Target, a DUF465 domain-containing protein from Microvirga: MAVHVKYPLGHRVPNADGFYSSDILPLLQNILAELADLDFAHEKNLNRIRQSAADDAEKSAMIVRLRRQHRDMREPFVHELTTLRERIDTIFR

Starting binder, a nanobody (VHH) of 121 residues: QVQLQESGGGVVGPGGSLRLACAFSGRSSGLDIRAWFRQTPGEERDFVAAINWSGSLTSYGDFVEGRFTITRDNAKNTVNLQMNFLKPEDTADYYCAAVLWDSSGLADLYWGQGTQVTVSS

Modelled complex:
């Protein structure tokens, strides 16, 4: 996945009286693409650990760390999705 | 428990058509976004299409070039992807996805298991 344009996580825009409504689709696409990239990379890394020669205790510790890292990297995009719902509700009620 | 199940994949010749469907089961607030992604072996997932809960807002990846149409049927709780003028480059696993907001307003992205589309050259 390549994301060519990223829109800033930012201050909530005015409501749907036409202000900034044209920006919502590119923003949504960017958020979904970033989350997809993170989730795909996470699955690949889990598979690498599962197929490695490490013992079960080492694999478990590696997986715990990987899940924490994945959650932390996802958090700003999940937050932006949460904020985006309010804009969608305002614009398209 | 949220579950997404894709169907309708298959093998088709270049220029052909397929219609993918995604059935959703689980708790729904009624305000969600449904999407399709695709993945070719060794590559990252590509955004294909998204649609909001009313169907009034849709978006497509650039490579779609007007060939695909996303629609939803909220009575059946399904989302569909009509794929026309298929090219060998469209060969991929296609994944249904949903953005759901829980009762506290927190969002997350959920994935189906995928359905294979093969466009033979």
């Amino acid at each position: 996945m390549a994301v060519h344009v990223k829109y800033p996580l930012g201050h909530r825009v005015p409501n749907a009286d036409g202000f900034y409504s044209s920006d919502i689709l590119p923003l949504l696409q960017n958020i979904l693409a970033e989350l997809a990239d993170l989730d795909f990379a996470h699955e690949k890394n889990l598979n690498r650990i599962r197929q490695s020669a490490a013992d079960d205790a080492e694999k478990s510790a590696m997986i715990v760390r990987l899940r924490r890292q994945h959650r932390d990297m996802r958090e700003p995009f999940v937050h932006e999705l949460t904020t985006l719902r309010e804009r969608i509700d305002t614009i398209f009620r | 428990q949220v579950q997404l199940q894709e169907s309708g994949g298959g093998v088709v010749g270049p220029g052909g058509s397929l219609r993918l469907a995604c059935a959703f089961s689980g708790r729904s607030s009624g305000l969600d976004i449904r999407a399709w992604f695709r993945q070719t072996p060794g590559e990252e997932r590509d955004f294909v299409a998204a649609i909001n809960w009313s169907g009034s807002l849709t978006s497509y990846g650039d490579f779609v070039e007007g060939r695909f149409t996303i629609t939803r049927d909220n009575a059946k709780n399904t989302v569909n992807l009509q794929m026309n003028f298929l090219k060998p480059e469209d060969t991929a696993d296609y994944y249904c996805a949903a953005v759901l907001w829980d009762s506290s307003g927190l969002a997350d992205l959920y994935w189906g298991q995928g359905t294979q589309v093969t466009v033979s050259s």

The site is formed by two helical stretches of the target, roughly Leu25 to Ala41 and Arg74 to Asp89, and by the loop residues Phe92 and Arg93 at its C terminus. Leucines 25, 28, 32, 35 and 81 make much of this surface nonpolar. In the starting design, binder framework residues Phe37, Phe47 and Trp111 lie against the first stretch, CDR3 engages mainly the second, CDR1 touches both, and CDR2 reaches the terminal loop. Numbering is sequential along each chain and follows no antibody scheme.

All structures here are computed, and every effect on binding is a prediction drawn from the modelled interface, with nothing measured. Each variant is made from, and compared with, the baseline, meaning the best design up to that point.

## Variant 1: D102E

With D102E in CDR3, predicted binding is reduced. Binder Asp102 only grazes target Arg85, and the glutamate variant cannot be placed on the target with confidence. The substitution keeps the charge and adds a single methylene, so this marginal contact does not explain the loss.

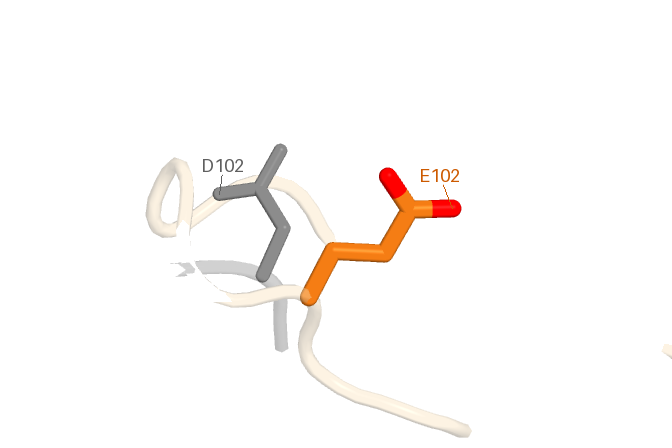
D102E, with no target residue near enough to draw; close-ups show the old side chain in gray, the new one in orange and any target residues in blue. Dashes in these pictures mark polar contacts in a single prediction; the text follows the consensus of the predictions, so the two can differ.

## Variant 2: V99N

The CDR3 substitution V99N is expected to hurt. Binder Val99 rests against target Leu81, whereas the variant has no reliable bound model. A polar amide is probably a poor partner for leucine, which offers no side-chain hydrogen bonds to replace those made with water.

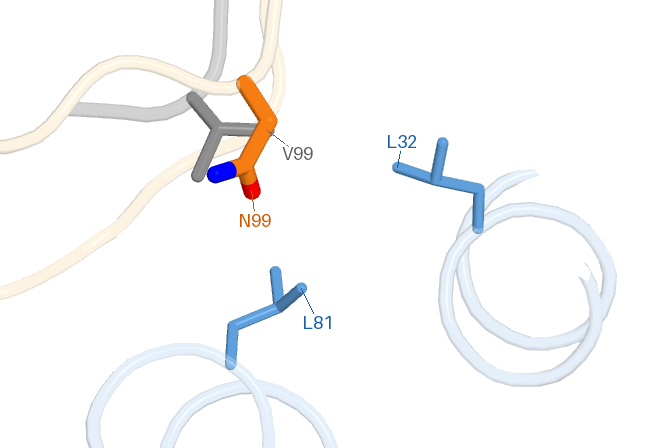
V99N beside target Leu32 and Leu81.

## Variant 3: S56D

S56D, in CDR2, reduces predicted binding. Binder Ser56 lightly brushes target Phe92, and with aspartate the position of the binder becomes uncertain. A charge next to this aromatic ring, close to the end of the target chain, may be harder to accommodate than a small neutral hydroxyl.

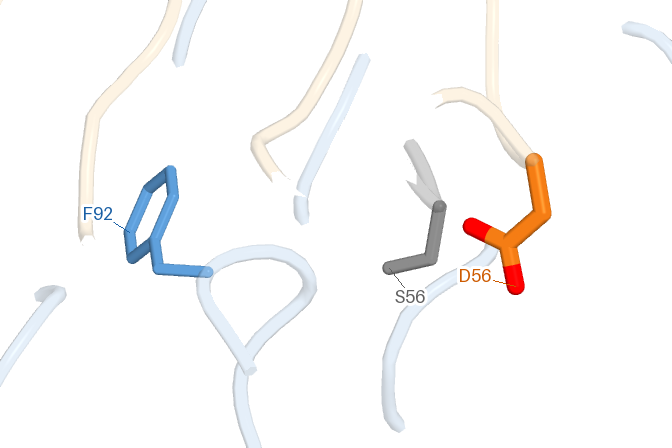
S56D with target Phe92.

## Variant 4: I33E

For I33E in CDR1, predicted binding is reduced, and the starting design remains the baseline. Binder Ile33 makes a hydrophobic contact with target Leu28. No dependable complex emerges for the variant, plausibly because a carboxylate would have to shed water against a nonpolar surface.

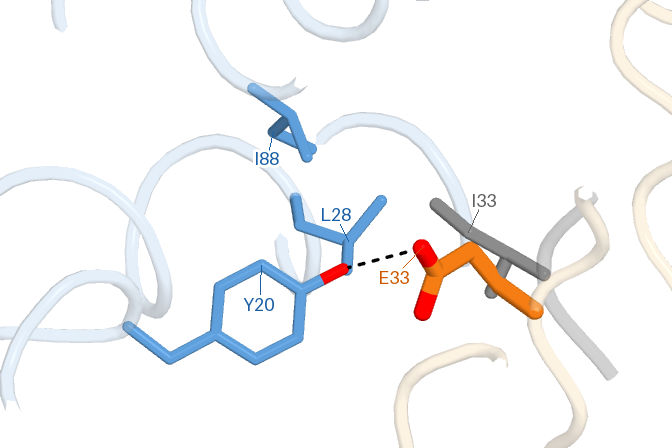
I33E among target Tyr20, Leu28 and Ile88.

## Variant 5: S59I + D102E

Combining S59I in CDR2 with D102E in CDR3 improves predicted binding, and both are carried forward. Binder Ser59 only skims target Leu25 and Gln29, while Ile59 fits against both and also against Leu28. Binder residue 102 stays at the fringe of target Arg85, and binder Ser54 gains a hydrogen bond to the backbone of target Arg93.

Because D102E alone is predicted to hurt, better coverage of the target leucines by isoleucine is the likely source of the gain, although S59I is not tested by itself.

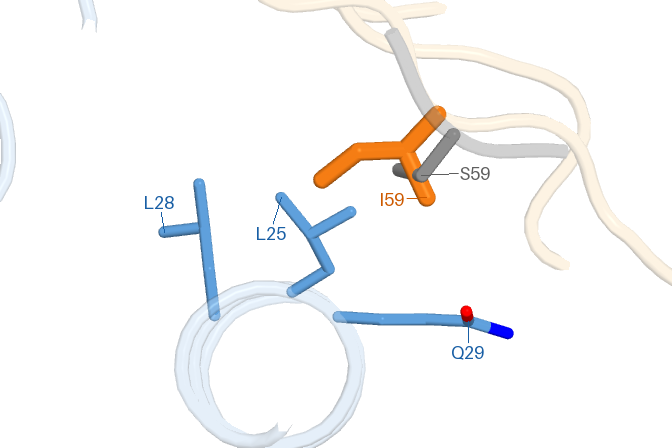
S59I with target Leu25, Leu28 and Gln29.

## Variant 6: L106D

L106D in CDR3 is expected to hurt severely. Binder Leu106 has just a glancing contact with target Thr82, yet the variant yields no trustworthy complex. That contact cannot account for so large an effect. Another negative charge in a loop already carrying Glu102 and Asp108 might disturb its shape.

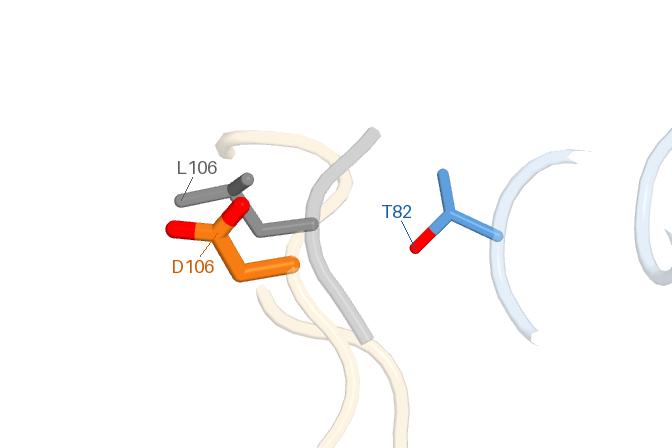
L106D next to target Thr82.

## Variant 7: N52D + S54D

The CDR2 pair N52D + S54D reduces predicted binding. In the baseline, binder Asn52 and Ser54 hydrogen-bond to the backbone of target Phe92 and Arg93, respectively; the variant's binding mode is unresolved. Ionized aspartate cannot donate a hydrogen bond through its side chain and may be repelled by the target's terminal carboxylate. Either substitution, or both, could be responsible.

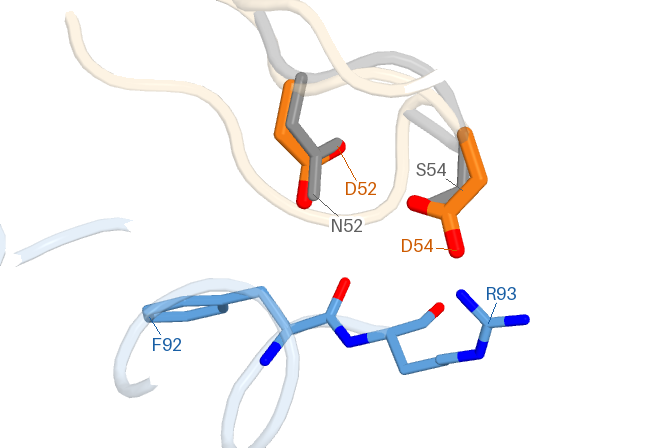
N52D + S54D laid onto the earlier design's pose, with target Phe92 and Arg93.

## Variant 8: L31T + L57K

When L31T in CDR1 accompanies L57K in CDR2, predicted binding is greatly reduced. Binder Leu31 is only loosely in touch with target Arg85 and Asp89, while binder Leu57 nestles against target Leu25 and Phe92. The variant cannot be positioned reliably. Putting lysine in that nonpolar patch is a plausible cause, but the two substitutions are not separated.

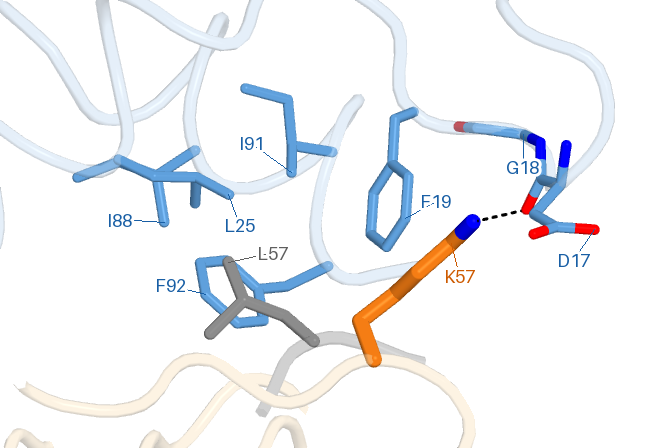
L57K amid target residues including Phe19, Leu25, Ile88 and Phe92.

## Variant 9: T58I

T58I, in CDR2, is expected to help, and it joins the baseline. Binder Thr58 has no persistent contact with the target, and Ile58 just reaches target Leu25. It may extend the nonpolar surface of its neighbours Leu57 and Ile59, though so light a contact is at best a partial explanation.

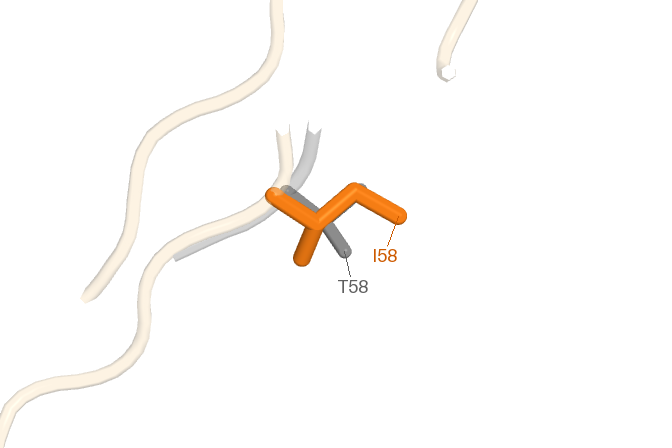
T58I, with no target residue close enough to be drawn.

## Variant 10: D108E

D108E in CDR3 leaves predicted binding essentially unchanged and is not retained. Binder Asp108 forms a salt bridge with target Arg74, whereas the longer glutamate finds no stable partner. The bridge therefore seems to contribute little, as is common for ion pairs that compete with water.

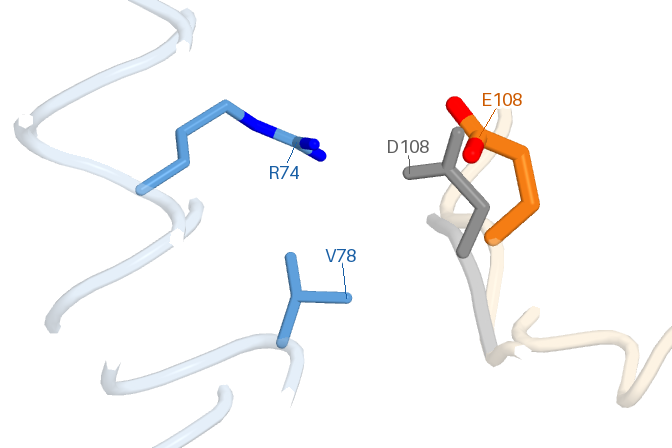
D108E with target Arg74 and Val78.

## Variant 11: S56W

With S56W in CDR2, predicted binding is sharply reduced. In the current baseline, binder Ser56 lies against target Phe92 and hydrogen-bonds to the backbone of Phe92 and Arg93. Tryptophan keeps the Phe92 contact but forfeits those bonds. Elsewhere, binder Ile59 and Trp101 lose their packing against target Gln29 and Ile88, respectively, while the backbone of binder Gly105 gains a hydrogen bond to target Thr82.

Taken with S56D, this suggests that the position suits a small, uncharged polar residue.

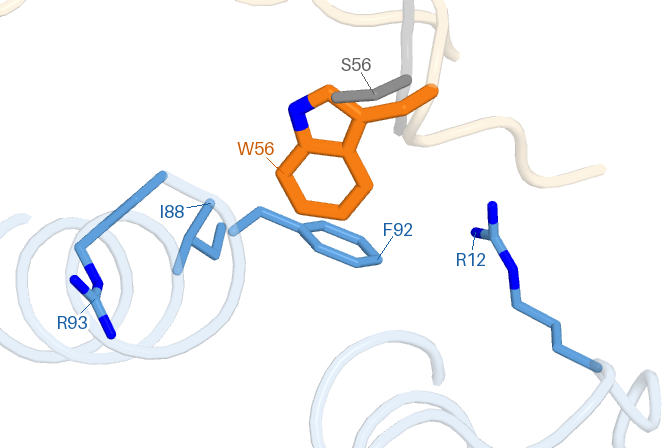
S56W among target Arg12, Ile88, Phe92 and Arg93.

## Variant 12: L109M

The CDR3 substitution L109M improves predicted binding and is carried forward. Binder Leu109 contacts target Leu35, and methionine keeps this contact while adding target Leu32. Its longer, unbranched side chain probably adapts better to these leucines, which lie a helical turn apart. The gain comes even though binder Ile33 loosens from target Leu28.

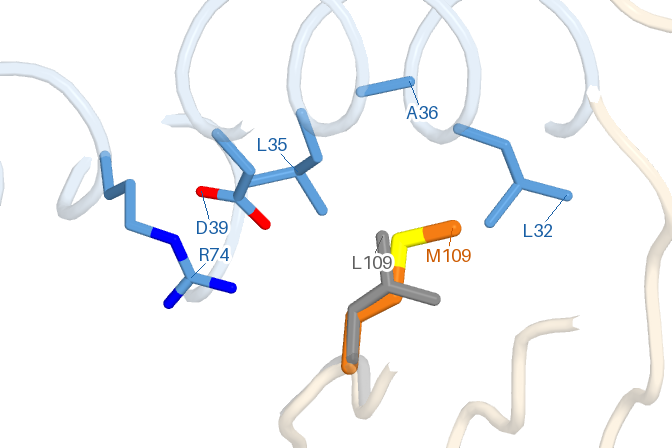
L109M with target Leu32, Leu35, Ala36, Asp39 and Arg74.

## Variant 13: V99W

V99W in CDR3 is expected to hurt greatly. Binder Val99 sits against target Leu81, and no credible bound arrangement is found with tryptophan, whose ring system is probably too large for the space. Since the similarly sized but polar asparagine also reduces predicted binding, this position appears to need both compactness and hydrophobicity.

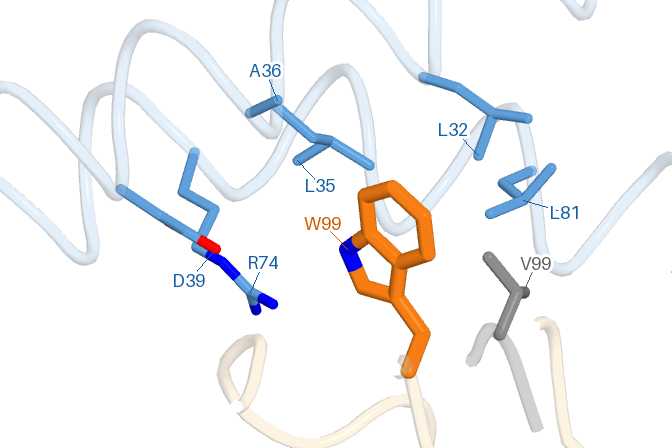
V99W surrounded by target residues including Leu32, Leu35 and Leu81.

## Variant 14: S103V

For S103V in CDR3, predicted binding is about the same, so the baseline keeps serine. Neither side chain engages the target consistently, which fits the neutral result. Binder Ile33 regains close contact with target Leu28, without evident benefit.

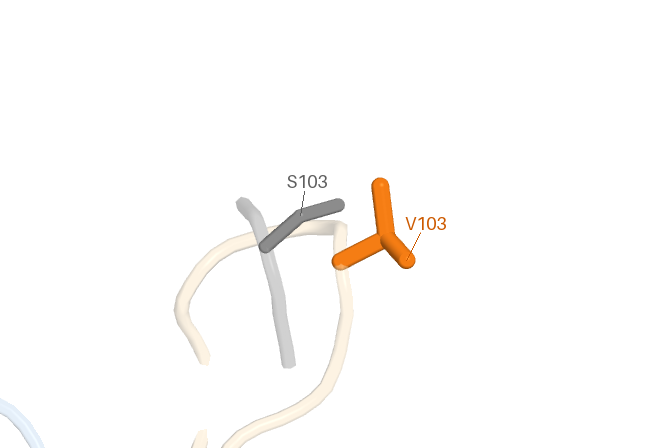
S103V, with no target residue within drawing range.

## Variant 15: L106Y

L106Y, in CDR3, is expected neither to help nor to hurt appreciably, and it is not adopted. Like leucine, tyrosine grazes target Thr82, and it also brushes target Glu75. Separately, binder Ser56 picks up a hydrogen bond to the backbone of target Arg93. The contrast with L106D suggests that position 106 accepts large uncharged residues far more readily than a short acidic one.

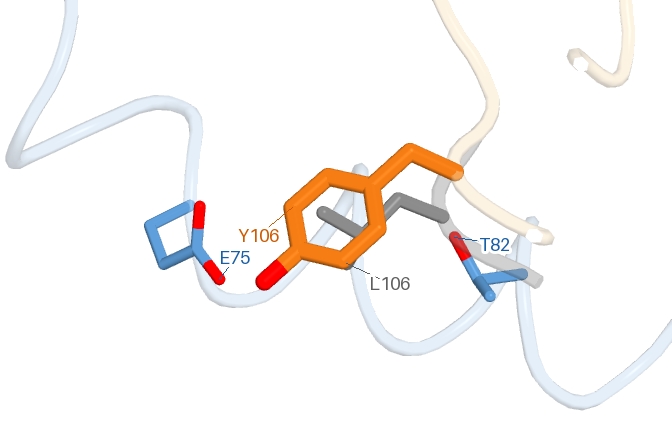
L106Y beside target Glu75 and Thr82.

## Variant 16: I33M

I33M in CDR1 reduces predicted binding. In this baseline binder Ile33 is only in light contact with target Leu28 and Leu32, and methionine sits more closely against Leu28, so the contacts do not explain the loss. Both methionine and glutamate lack the β-branch of isoleucine, which may help support the binder's local structure.

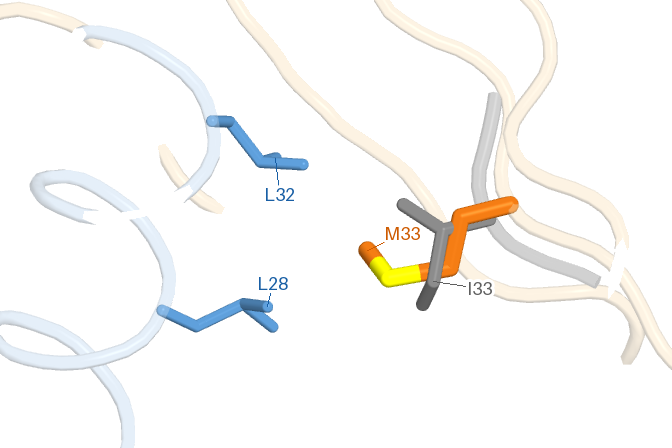
I33M with target Leu28 and Leu32.

## Variant 17: L31P + E102D

Pairing L31P in CDR1 with the CDR3 reversion E102D leaves predicted binding effectively unchanged, and neither is kept. Binder Leu31 skims target Arg85 and Asp89, and proline retains only the Arg85 contact. Either acid at binder position 102 remains peripheral to target Arg85, while binder Ile33 closes up against target Leu28. Both substituted positions seem to lie at the rim of the interface, although opposing effects could cancel.

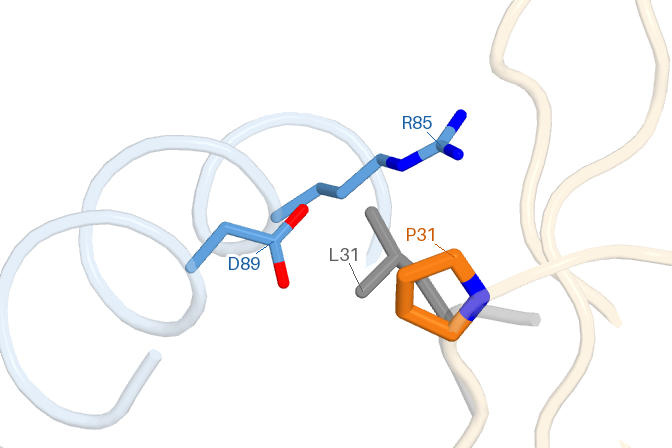
L31P with target Arg85 and Asp89, the old binder laid onto the new pose.

## Variant 18: D108E

D108E, now made on the baseline containing Met109, again leaves predicted binding about the same and is not retained. The salt bridge from binder Asp108 to target Arg74 disappears, and glutamate forms no lasting contact in its place. The repeat supports the inference that this bridge is dispensable, at least while the negative charge remains.

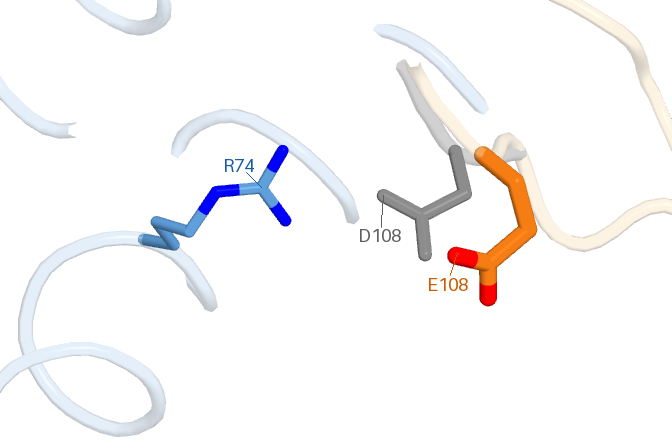
D108E with target Arg74.

## The resulting design and what the target favors

The best design is variant 12, which carries T58I + S59I + D102E + L109M. Its predicted binding is greatly improved over the start, and its interface is modelled with confidence.

Final sequence: QVQLQESGGGVVGPGGSLRLACAFSGRSSGLDIRAWFRQTPGEERDFVAAINWSGSLIIYGDFVEGRFTITRDNAKNTVNLQMNFLKPEDTADYYCAAVLWESSGLADMYWGQGTQVTVSS

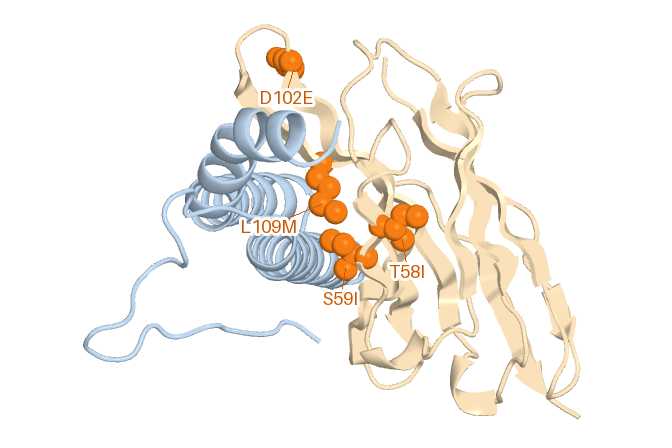
The whole final complex, with the target in pale blue, the binder in pale orange and the side chains of T58I + S59I + D102E + L109M as orange spheres.

The predictions favor well-fitted nonpolar side chains over the target's leucines. Binder Leu57 and Ile59 cover target Leu25 and Leu28, with Leu57 also reaching target Phe92, and isoleucine is preferred to threonine at binder position 58. A flexible methionine at binder position 109 spans target Leu32 and Leu35, and a compact valine at position 99 suits target Leu81. At the target's terminal Phe92 and Arg93, the preference appears to be for small, neutral hydrogen-bonding residues, such as binder Asn52, Ser54 and Ser56.

Other parts of the modelled interface are never varied, so their role rests on contacts alone. Binder Trp101 and Ala107 combine packing and hydrogen bonds around target Leu81 and Thr82, with Trp101 extending to target Arg85 and Ile88. Binder framework residues Phe37, Gln39, Arg45, Phe47, Tyr95 and Trp111 line the target helix from Gln29 to Phe40.

The predictions disfavor acidic residues at binder positions 33, 56 and 106, a polar residue at 99, tryptophan at 56 or 99, and methionine in place of Ile33. The pairs N52D + S54D and L31T + L57K are also expected to hurt. Overall, they favor hydrophobic coverage of the helices without overfilling, neutral polar groups at the target's tail, and no added charge at either.